Side-chain substitutions in a nanobody designed against a FaeA/PapI family regulator

The starting design is a nanobody modelled against a FaeA/PapI family transcriptional regulator from Enterobacteriaceae, lying mainly along the target's N-terminal helix. Each structure and reported effect comes from a computer prediction of the interface, with nothing measured.

Target sequence: MRTIITEYSLITEYLSQHKTATTAEVADLLKSTDYHARYVLHKLMTEGVVKRSPIRRGAKTLWERVPAPETDVPETKPLRGKC

Starting nanobody: EVQLAESGGGLVEPGGSLRLSCAASGRGVKFIGTGWGRQAPGKQRELVATITSLGTRFYVDSVKGRFTISRDNAKNTVYLQMNSLKPEDTAVYYCNALYRDKNGEVRQSWGQGTQVTVSS

This is the structural model for those sequences.
Amino acid sequence: MRTIITEYSLITEYLSQHKTATTAEVADLLKSTDYHARYVLHKLMTEGVVKRSPIRRGAKTLWERVPAPETDVPETKPLRGKC
Amino acid sequence: EVQLAESGGGLVEPGGSLRLSCAASGRGVKFIGTGWGRQAPGKQRELVATITSLGTRFYVDSVKGRFTISRDNAKNTVYLQMNSLKPEDTAVYYCNALYRDKNGEVRQSWGQGTQVTVSS
Repeated sequence: MRTIITEYSLITEYLSQHKTATTAEVADLLKSTDYHARYVLHKLMTEGVVKRSPIRRGAKTLWERVPAPETDVPETKPLRGKC
Repeated sequence: EVQLAESGGGLVEPGGSLRLSCAASGRGVKFIGTGWGRQAPGKQRELVATITSLGTRFYVDSVKGRFTISRDNAKNTVYLQMNSLKPEDTAVYYCNALYRDKNGEVRQSWGQGTQVTVSS
């Protein structure tokens, strides 16, 4: 699993089943380093898919999914049962 | 096992559009995401777009703004709308499924491929 899109999908699944994850937990999920996990998590945050807890002195960063809103595509007529 | 059937390839001129379809199903598995990869001549296969089971869409940078992935849950079908096609998009396009098998292990499956050729 070497593509970044695969890693995004795994993180998204993990967070749907768990409320939060530390960077170390994501590194374990991806079987990679904390550095790589942070890179992927920041990319996901840029995409609006995850967010992190406010930075607090001494606390580990927690990552959580941004709740699944409407899609980023304009509402379309009836195709997907969103309607 | 997961079954993937893709279609919709063809020959188009630069700037043209194509829409690919993939019917995806599997007994006893939990889908994580369904998407599309491509393999250009002499290159390794790369995943270019996916839509997760929760509806989140991801793209590689080279196709962002040009390709759109969507899903029809009633038909278990994923579509890739490819607009503003370029010669470098020429490849065999494969449907891809990322899933957990019956043992909870992450697996990938690929379809048989459909040729997309972008040429003057």

Residues are numbered sequentially along each chain, without an antibody numbering scheme. In the binder's CDR2, Phe58 sits against target Ile5, Tyr8, Leu44 and Val49, while Thr50, Thr52, Leu54 and Thr56 meet target Ile5, Ser9, Ser16 and Val49, respectively. Framework residues Leu47 and Val60 also touch Ile5. Ile32 in CDR1 lies over target Ser9 and Glu13, and Leu98 and Val106 in CDR3 together cover target Thr6 and Leu10. Binder Arg57, Lys64 and Arg100 form salt bridges with target Asp72, Glu47 and Glu13, respectively.

Substitutions are always in the binder. Each variant is compared with the parent sequence, the best design up to that point.

1. Ile32Val, Thr50Ile and Phe58Ile together are predicted to bind far worse. The variant cannot be placed reliably, so only the old contacts offer clues. Valine shortens the side chain over target Ser9 and Glu13, and isoleucines replace both a hydroxyl-bearing residue near Ile5 and the ring that spans from Ile5 to Val49.

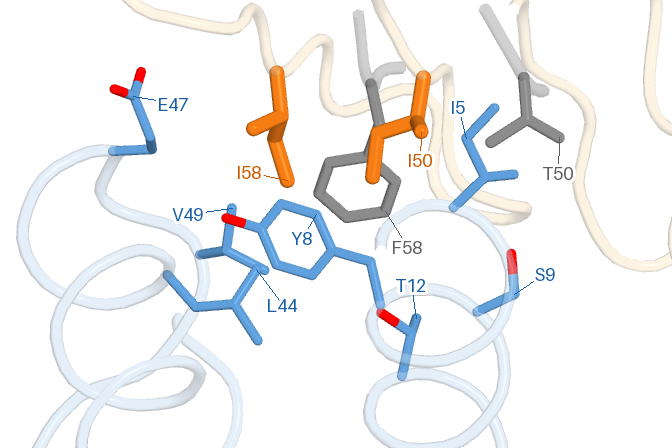
Phe58Ile and Thr50Ile near target Ile5, Tyr8, Leu44 and Val49, with old side chains gray, new ones orange and target residues blue. These views use one predicted model apiece and draw its polar contacts as dashes; the text follows the consensus of the predictions, so the two can differ.

2. With Thr56Phe, Phe58Gly and Leu98Ala, predicted binding is far worse, and no dependable complex emerges. Glycine removes the ring from the target's hydrophobic patch, and alanine trims the side chain covering Thr6 and Leu10. The new ring at 56, formerly a contact with Val49, apparently cannot compensate.

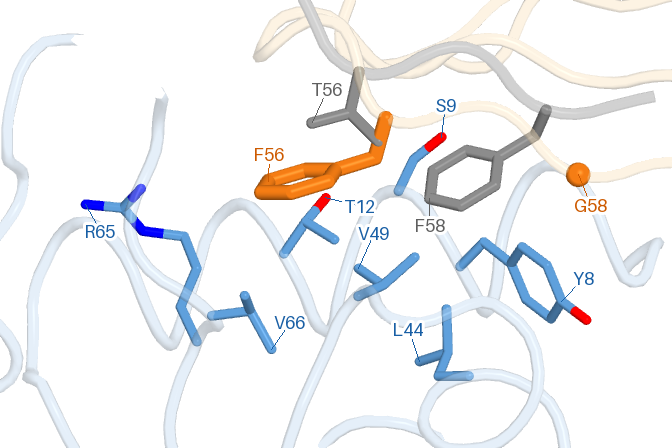
Thr56Phe and Phe58Gly with target Tyr8, Thr12, Leu44 and Val49.

3. The variant carrying Arg57Gln, Tyr59Leu and Val106Phe is also predicted to bind far worse. Glutamine lacks the charge that paired with target Asp72, Tyr59 only grazed Ile5, and phenylalanine may be too bulky beside Leu10. The binder's position is too uncertain to separate these effects.

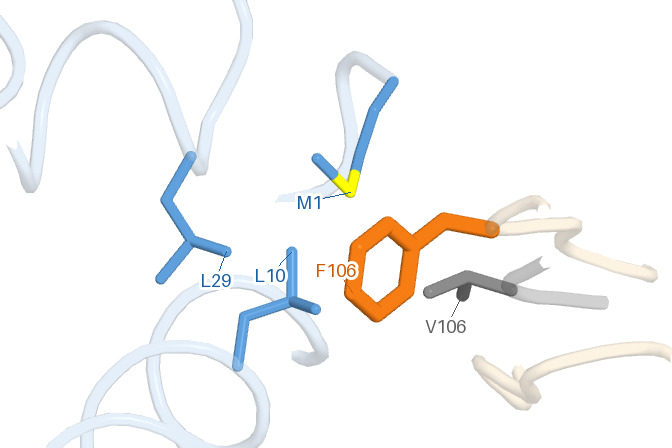
Val106Phe with target Met1, Leu10 and Leu29.

4. Thr56Tyr, Arg57Ile and Phe58Leu give a variant predicted to bind worse. The binder moves, and Tyr56 lies against target Thr12, Val49 and the stretch from Arg65 to Ala68, hydrogen bonding to Arg65 and the Val66 backbone. However, Leu58 retains only Tyr8, the Asp72 salt bridge disappears, and binder Asp61 approaches the like-charged target Glu47. These costs seem to outweigh the new contacts.

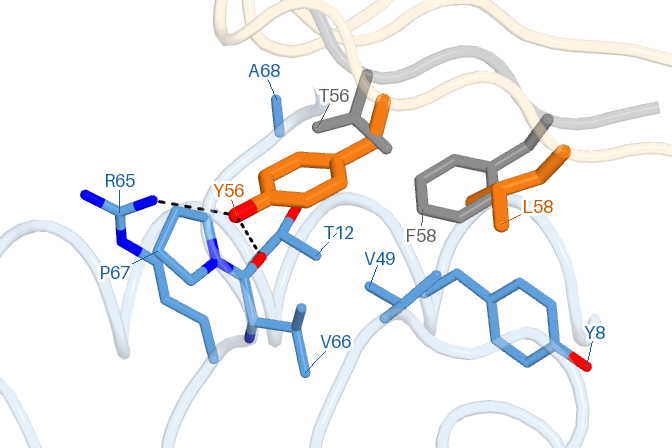
Thr56Tyr and Phe58Leu with target Tyr8, Val49, Arg65 and Val66.

5. Combining Ile32Tyr, Phe58Ser and Tyr59Phe leads to far worse predicted binding, with no trustworthy placement. Small, polar serine is probably a poor match for target Ile5, Leu44 and Val49, and Tyr32 adds bulk by Ser9 and Glu13. Position 59, a marginal contact, loses only a hydroxyl.

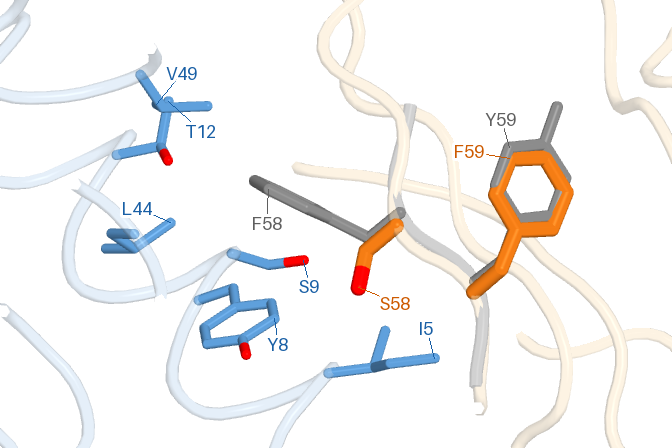
Phe58Ser and Tyr59Phe, with the variant laid onto the parent's pose near target Ile5, Tyr8 and Val49.

6. Thr52His with Phe58Met is predicted to bind far worse. Histidine may crowd target Ser9, where threonine rested. Methionine keeps position 58 hydrophobic but trades a flat, rigid ring for a flexible chain. The modelled complex is too uncertain to show which matters more.

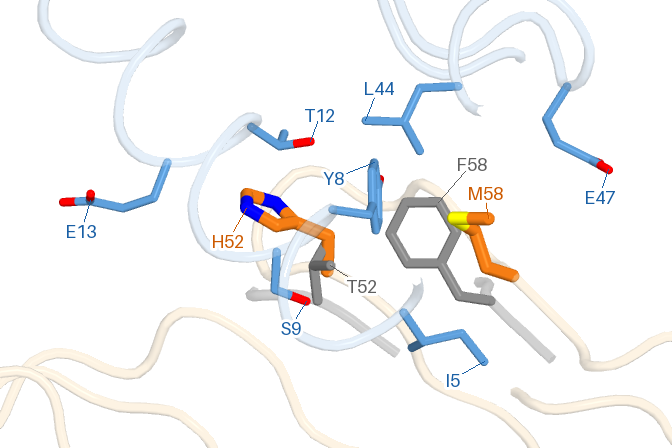
Phe58Met and Thr52His with target Ile5, Tyr8, Ser9 and Leu44.

7. For Phe58Tyr and Arg100Lys, the prediction is far worse binding, and the binder finds no settled position. Both substitutions are conservative, yet tyrosine brings a hydroxyl to a largely nonpolar patch, and lysine lacks the broad guanidinium group that arginine offered target Glu13. Either could be responsible.

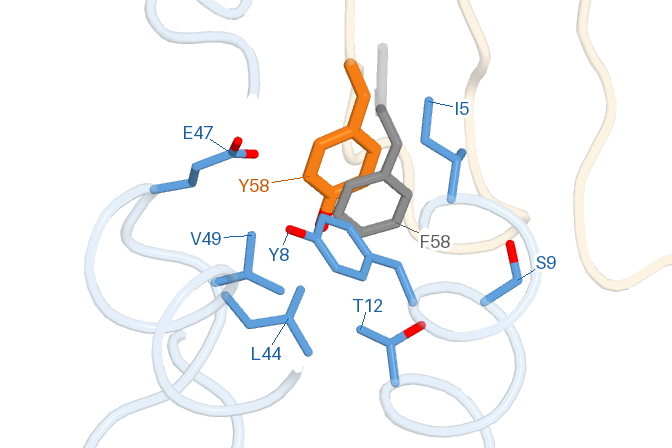
Phe58Tyr with target Ile5, Tyr8, Leu44 and Val49.

8. A variant with Arg57Lys, Tyr59Asp and Arg100Met is predicted to bind far worse. Methionine cannot form the salt bridge to target Glu13, aspartate places a charge near Ile5, and lysine alters the partner of Asp72. Without a credible complex, these remain possible causes only.

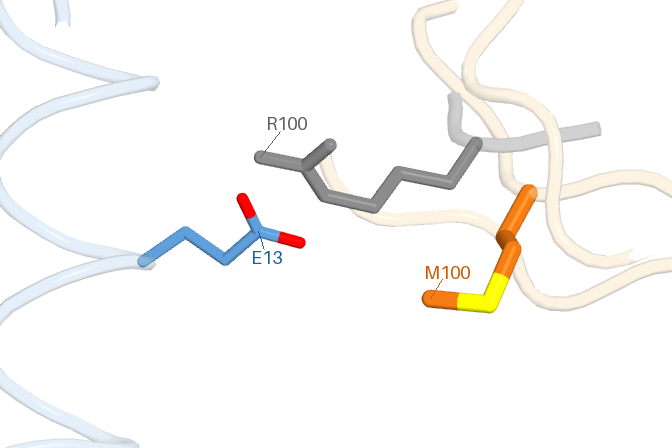
Arg100Met, with the variant laid onto the parent's pose beside target Glu13.

9. Thr50Ile, Leu54Phe and Arg57Lys leave predicted binding about the same. Phe54 keeps target Ser16 and adds Glu13, and binder Phe58 picks up Thr12. Meanwhile Ile50 only brushes Ile5 and Ser9, binder Leu98 leaves Leu10, and Lys57 makes no lasting contact. The Asp72 salt bridge thus appears dispensable here. The variant is not kept.

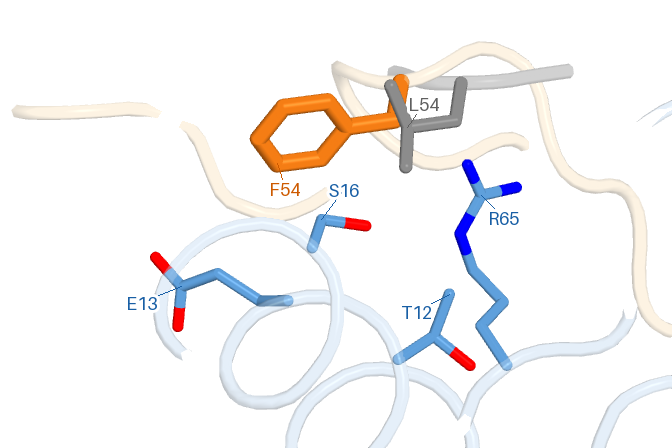
Leu54Phe with target Thr12, Glu13, Ser16 and Arg65.

10. With Thr50Leu and Arg57Tyr, the binder is predicted to bind far worse and has no well-defined position. Variant 9 tolerated losing the Asp72 salt bridge, so the likelier problems are the fit of leucine against target Ile5 or of a ring at 57.

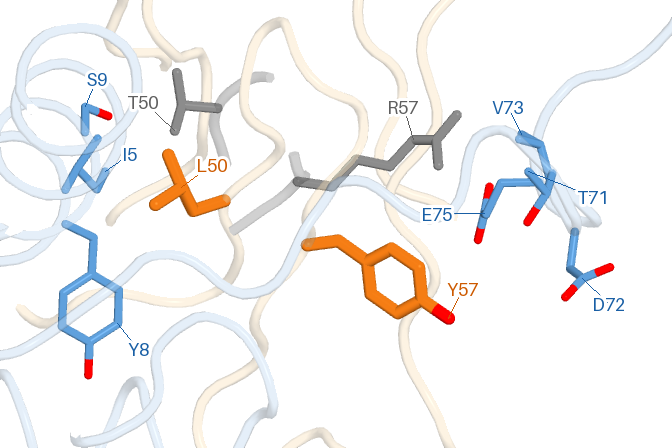
Thr50Leu and Arg57Tyr with target Ile5, Ser9 and Asp72.

11. Thr56Val plus Gln108Phe yields far worse predicted binding and no reliable structure. Valine nearly matches the shape of the threonine that touched target Val49, and Gln108 only skimmed Met1 and Thr6. Such modest contacts do not explain so large an effect.

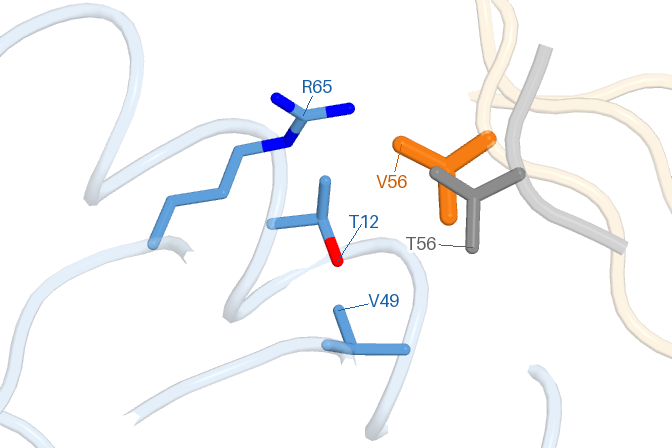
Thr56Val with target Thr12, Val49 and Arg65.

12. Gly28Asp and Leu54Ile produce a variant predicted to bind better. Ile54 keeps the contact with target Ser16 and also reaches Arg65 on a strand, perhaps because its branching nearer the backbone suits that space. Position 28 has no consistent contact before or after, though an indirect effect on CDR1 is possible. Both substitutions enter the parent sequence.

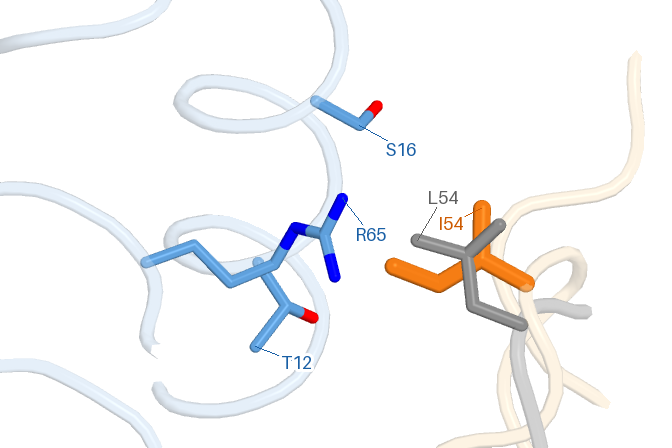
Leu54Ile with target Thr12, Ser16 and Arg65.

13. Adding Gly33Val, Val106Ile and Gln108Glu gives better predicted binding again. Val33 supplies a side chain where there was none and, as the binder resettles, takes over target Ser9 and Glu13 from Ile32. Ile106 holds target Leu10 while Leu98 lets go, and position 108 loses a hydrogen bond to the Met1 backbone. In CDR2, Thr50 now hydrogen bonds to Ser9, the Ser53 backbone bonds to Glu13, and Thr52 gains Thr12. This closer fit to the helix plausibly explains the gain, and all three substitutions are carried forward.

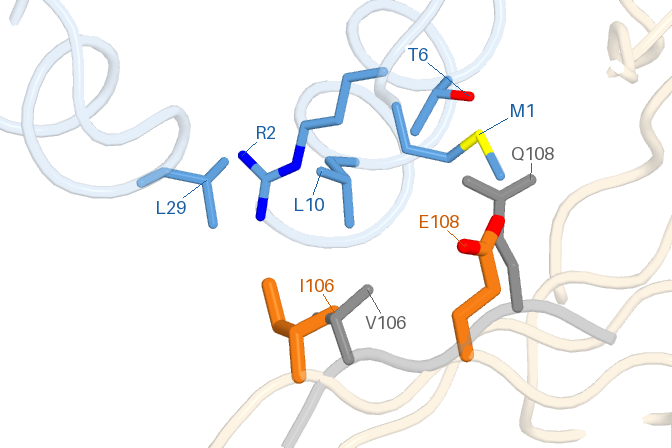
Val106Ile and Gln108Glu with target Met1, Thr6 and Leu10.

14. On the new parent sequence, Val33Thr, Phe58Leu and Glu105Gly are predicted to bind far worse, with no convincing placement. Phe58 now touches target Ser9 and Thr12 as well as its original patch, a broad surface for leucine to cover. Threonine makes the contact at 33 more polar, and glycine may loosen CDR3 where Glu105 grazed target Lys31.

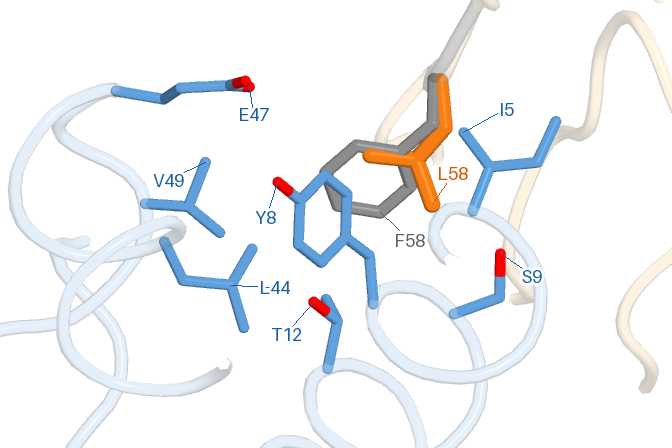
Phe58Leu, with the variant laid onto the parent's pose near target Ile5, Tyr8, Leu44 and Val49.

15. Far from neutral, the combination of Phe31Leu, Thr50Ser and Leu98Glu is predicted to bind much worse. The binder adopts another orientation, in which Glu98 hydrogen bonds to target Thr6. Ser50 still touches Ile5 but loses the bond to Ser9, and position 31 loses its faint contact with Glu13. The new bond apparently does not repay the rearrangement.

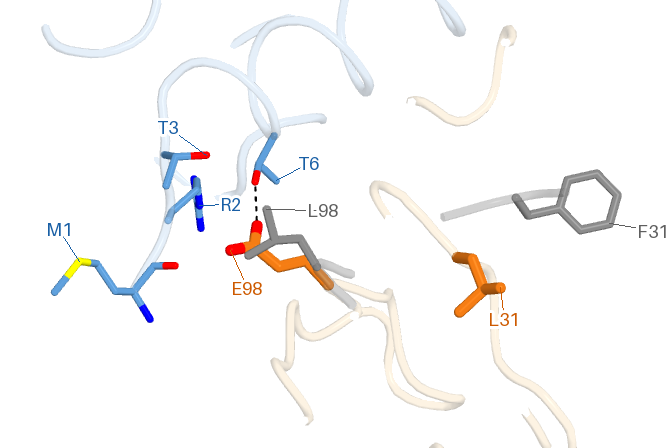
Leu98Glu and Phe31Leu, with the old binder laid onto the new pose near target Met1, Thr3 and Thr6.

16. Phe31Arg, Val33His and Thr50Ser result in far worse predicted binding, and the complex is poorly defined. Histidine may be too large for valine's place against target Ser9 and Glu13, while serine lacks threonine's methyl group near Ile5. Any attraction between Arg31 and Glu13 seems insufficient.

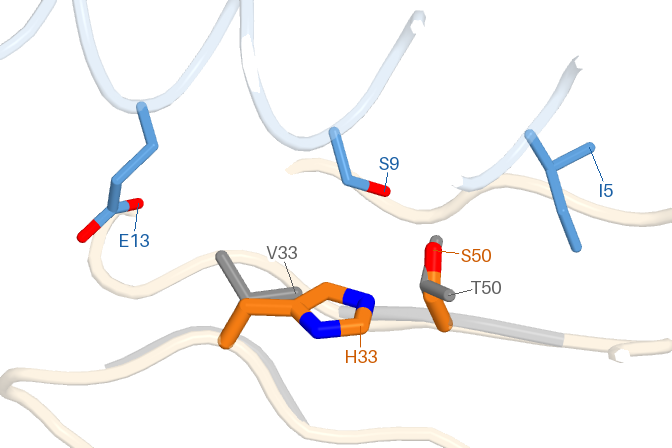
Val33His and Thr50Ser, with the variant laid onto the parent's pose by target Ile5, Ser9 and Glu13.

17. The pair Ser53Arg and Phe58Lys is predicted to bind far worse. No dependable structure results, but lysine would bring a charge into the target's hydrophobic patch. Arginine might attract target Glu13, yet it replaces a small residue already hydrogen bonded there through both backbone and side chain.

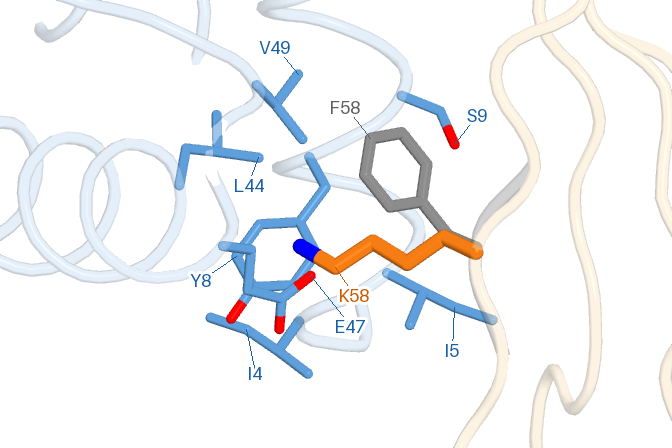
Phe58Lys, with the variant laid onto the parent's pose near target Ile5, Tyr8, Leu44 and Val49.

18. With Ser53Gly and Thr56Ile, predicted binding is worse. Gly53 keeps the backbone hydrogen bond to target Glu13 but loses the side-chain one. Ile56 rests on Thr12, as threonine does in the parent sequence, and gains no new partner. The missing serine hydroxyl is the most visible cost, although it is not tested alone.

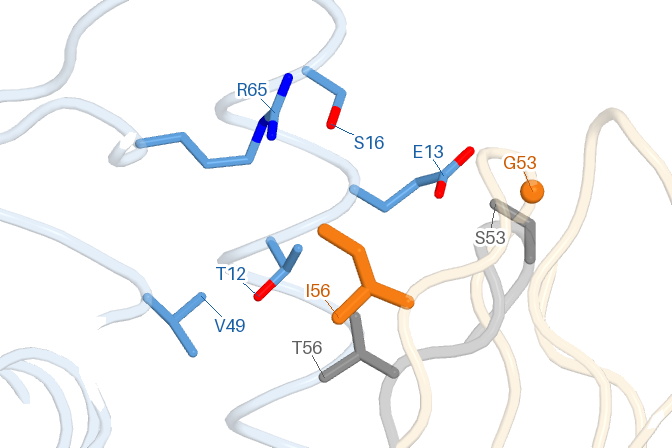
Thr56Ile and Ser53Gly with target Thr12, Glu13 and Ser16.

19. Phe58Tyr, Tyr59Asp and Ile106Leu make a variant predicted to bind far worse. The binder docks differently. Tyr58 leaves target Ile5, Tyr8, Ser9 and Leu44, keeps Thr12 and Val49, meets Arg65 and Val66, and hydrogen bonds to the Thr12 backbone. Asp59 lies loosely by the like-charged Glu47, while Leu106 keeps Leu10. As in variant 7, the added hydroxyl may suit the original patch poorly.

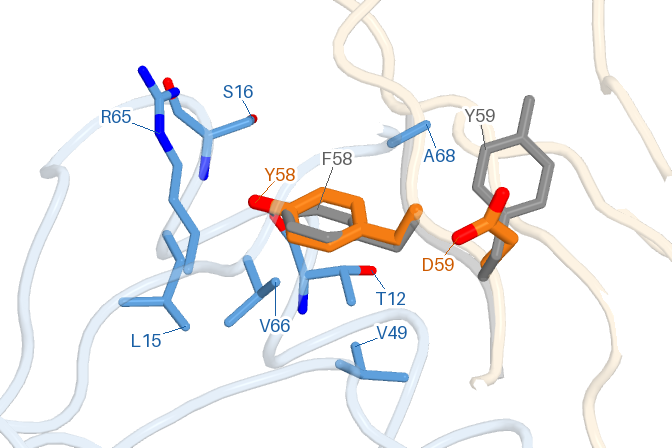
Phe58Tyr and Tyr59Asp, with the old binder laid onto the new pose near target Thr12, Val49 and Arg65.

The best design overall is variant 13, which carries Gly28Asp, Gly33Val, Leu54Ile, Val106Ile and Gln108Glu. It is predicted to bind far better than the start, with moderate confidence in the modelled interface.

Final nanobody: EVQLAESGGGLVEPGGSLRLSCAASGRDVKFIVTGWGRQAPGKQRELVATITSIGTRFYVDSVKGRFTISRDNAKNTVYLQMNSLKPEDTAVYYCNALYRDKNGEIRESWGQGTQVTVSS

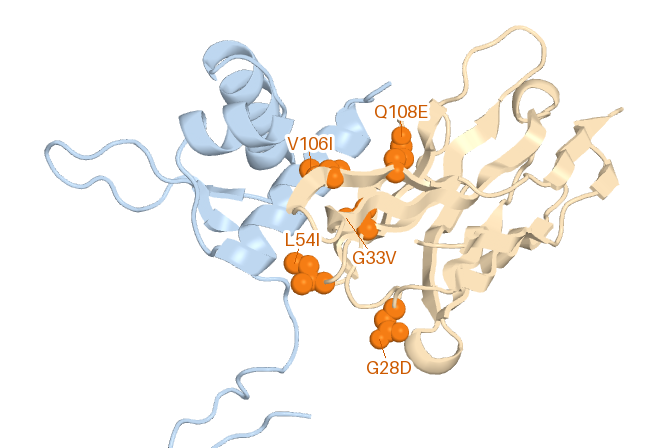
The whole final complex, with the target pale blue, the binder pale orange and the side chains that differ from the start as orange spheres.

The predictions favor a binder that covers the target's patch of Ile5, Tyr8, Leu44 and Val49 with phenylalanine at 58, flanked by nonpolar Leu47 and Val60. Every variant that replaces this ring is predicted to bind worse, although each also carries other substitutions.

Along the helix, they favor small hydroxyl-bearing side chains: Thr50 bonding to target Ser9, Ser53 bonding to Glu13, and Thr52 and Thr56 against Thr12. Branched aliphatic residues complete the fit, with Val33 over Ser9 and Glu13, Ile54 at Ser16 and Arg65, and Ile106 on Leu10. These arrive in groups, so their individual shares are unknown.

The starting salt bridges are not among the final design's main contacts. The predictions argue against smaller, polar or charged residues at 58, bulky ones at 33, 52 and 53, acidic groups brought near target Glu47, and new hydrogen bonds gained at the cost of the hydrophobic patch.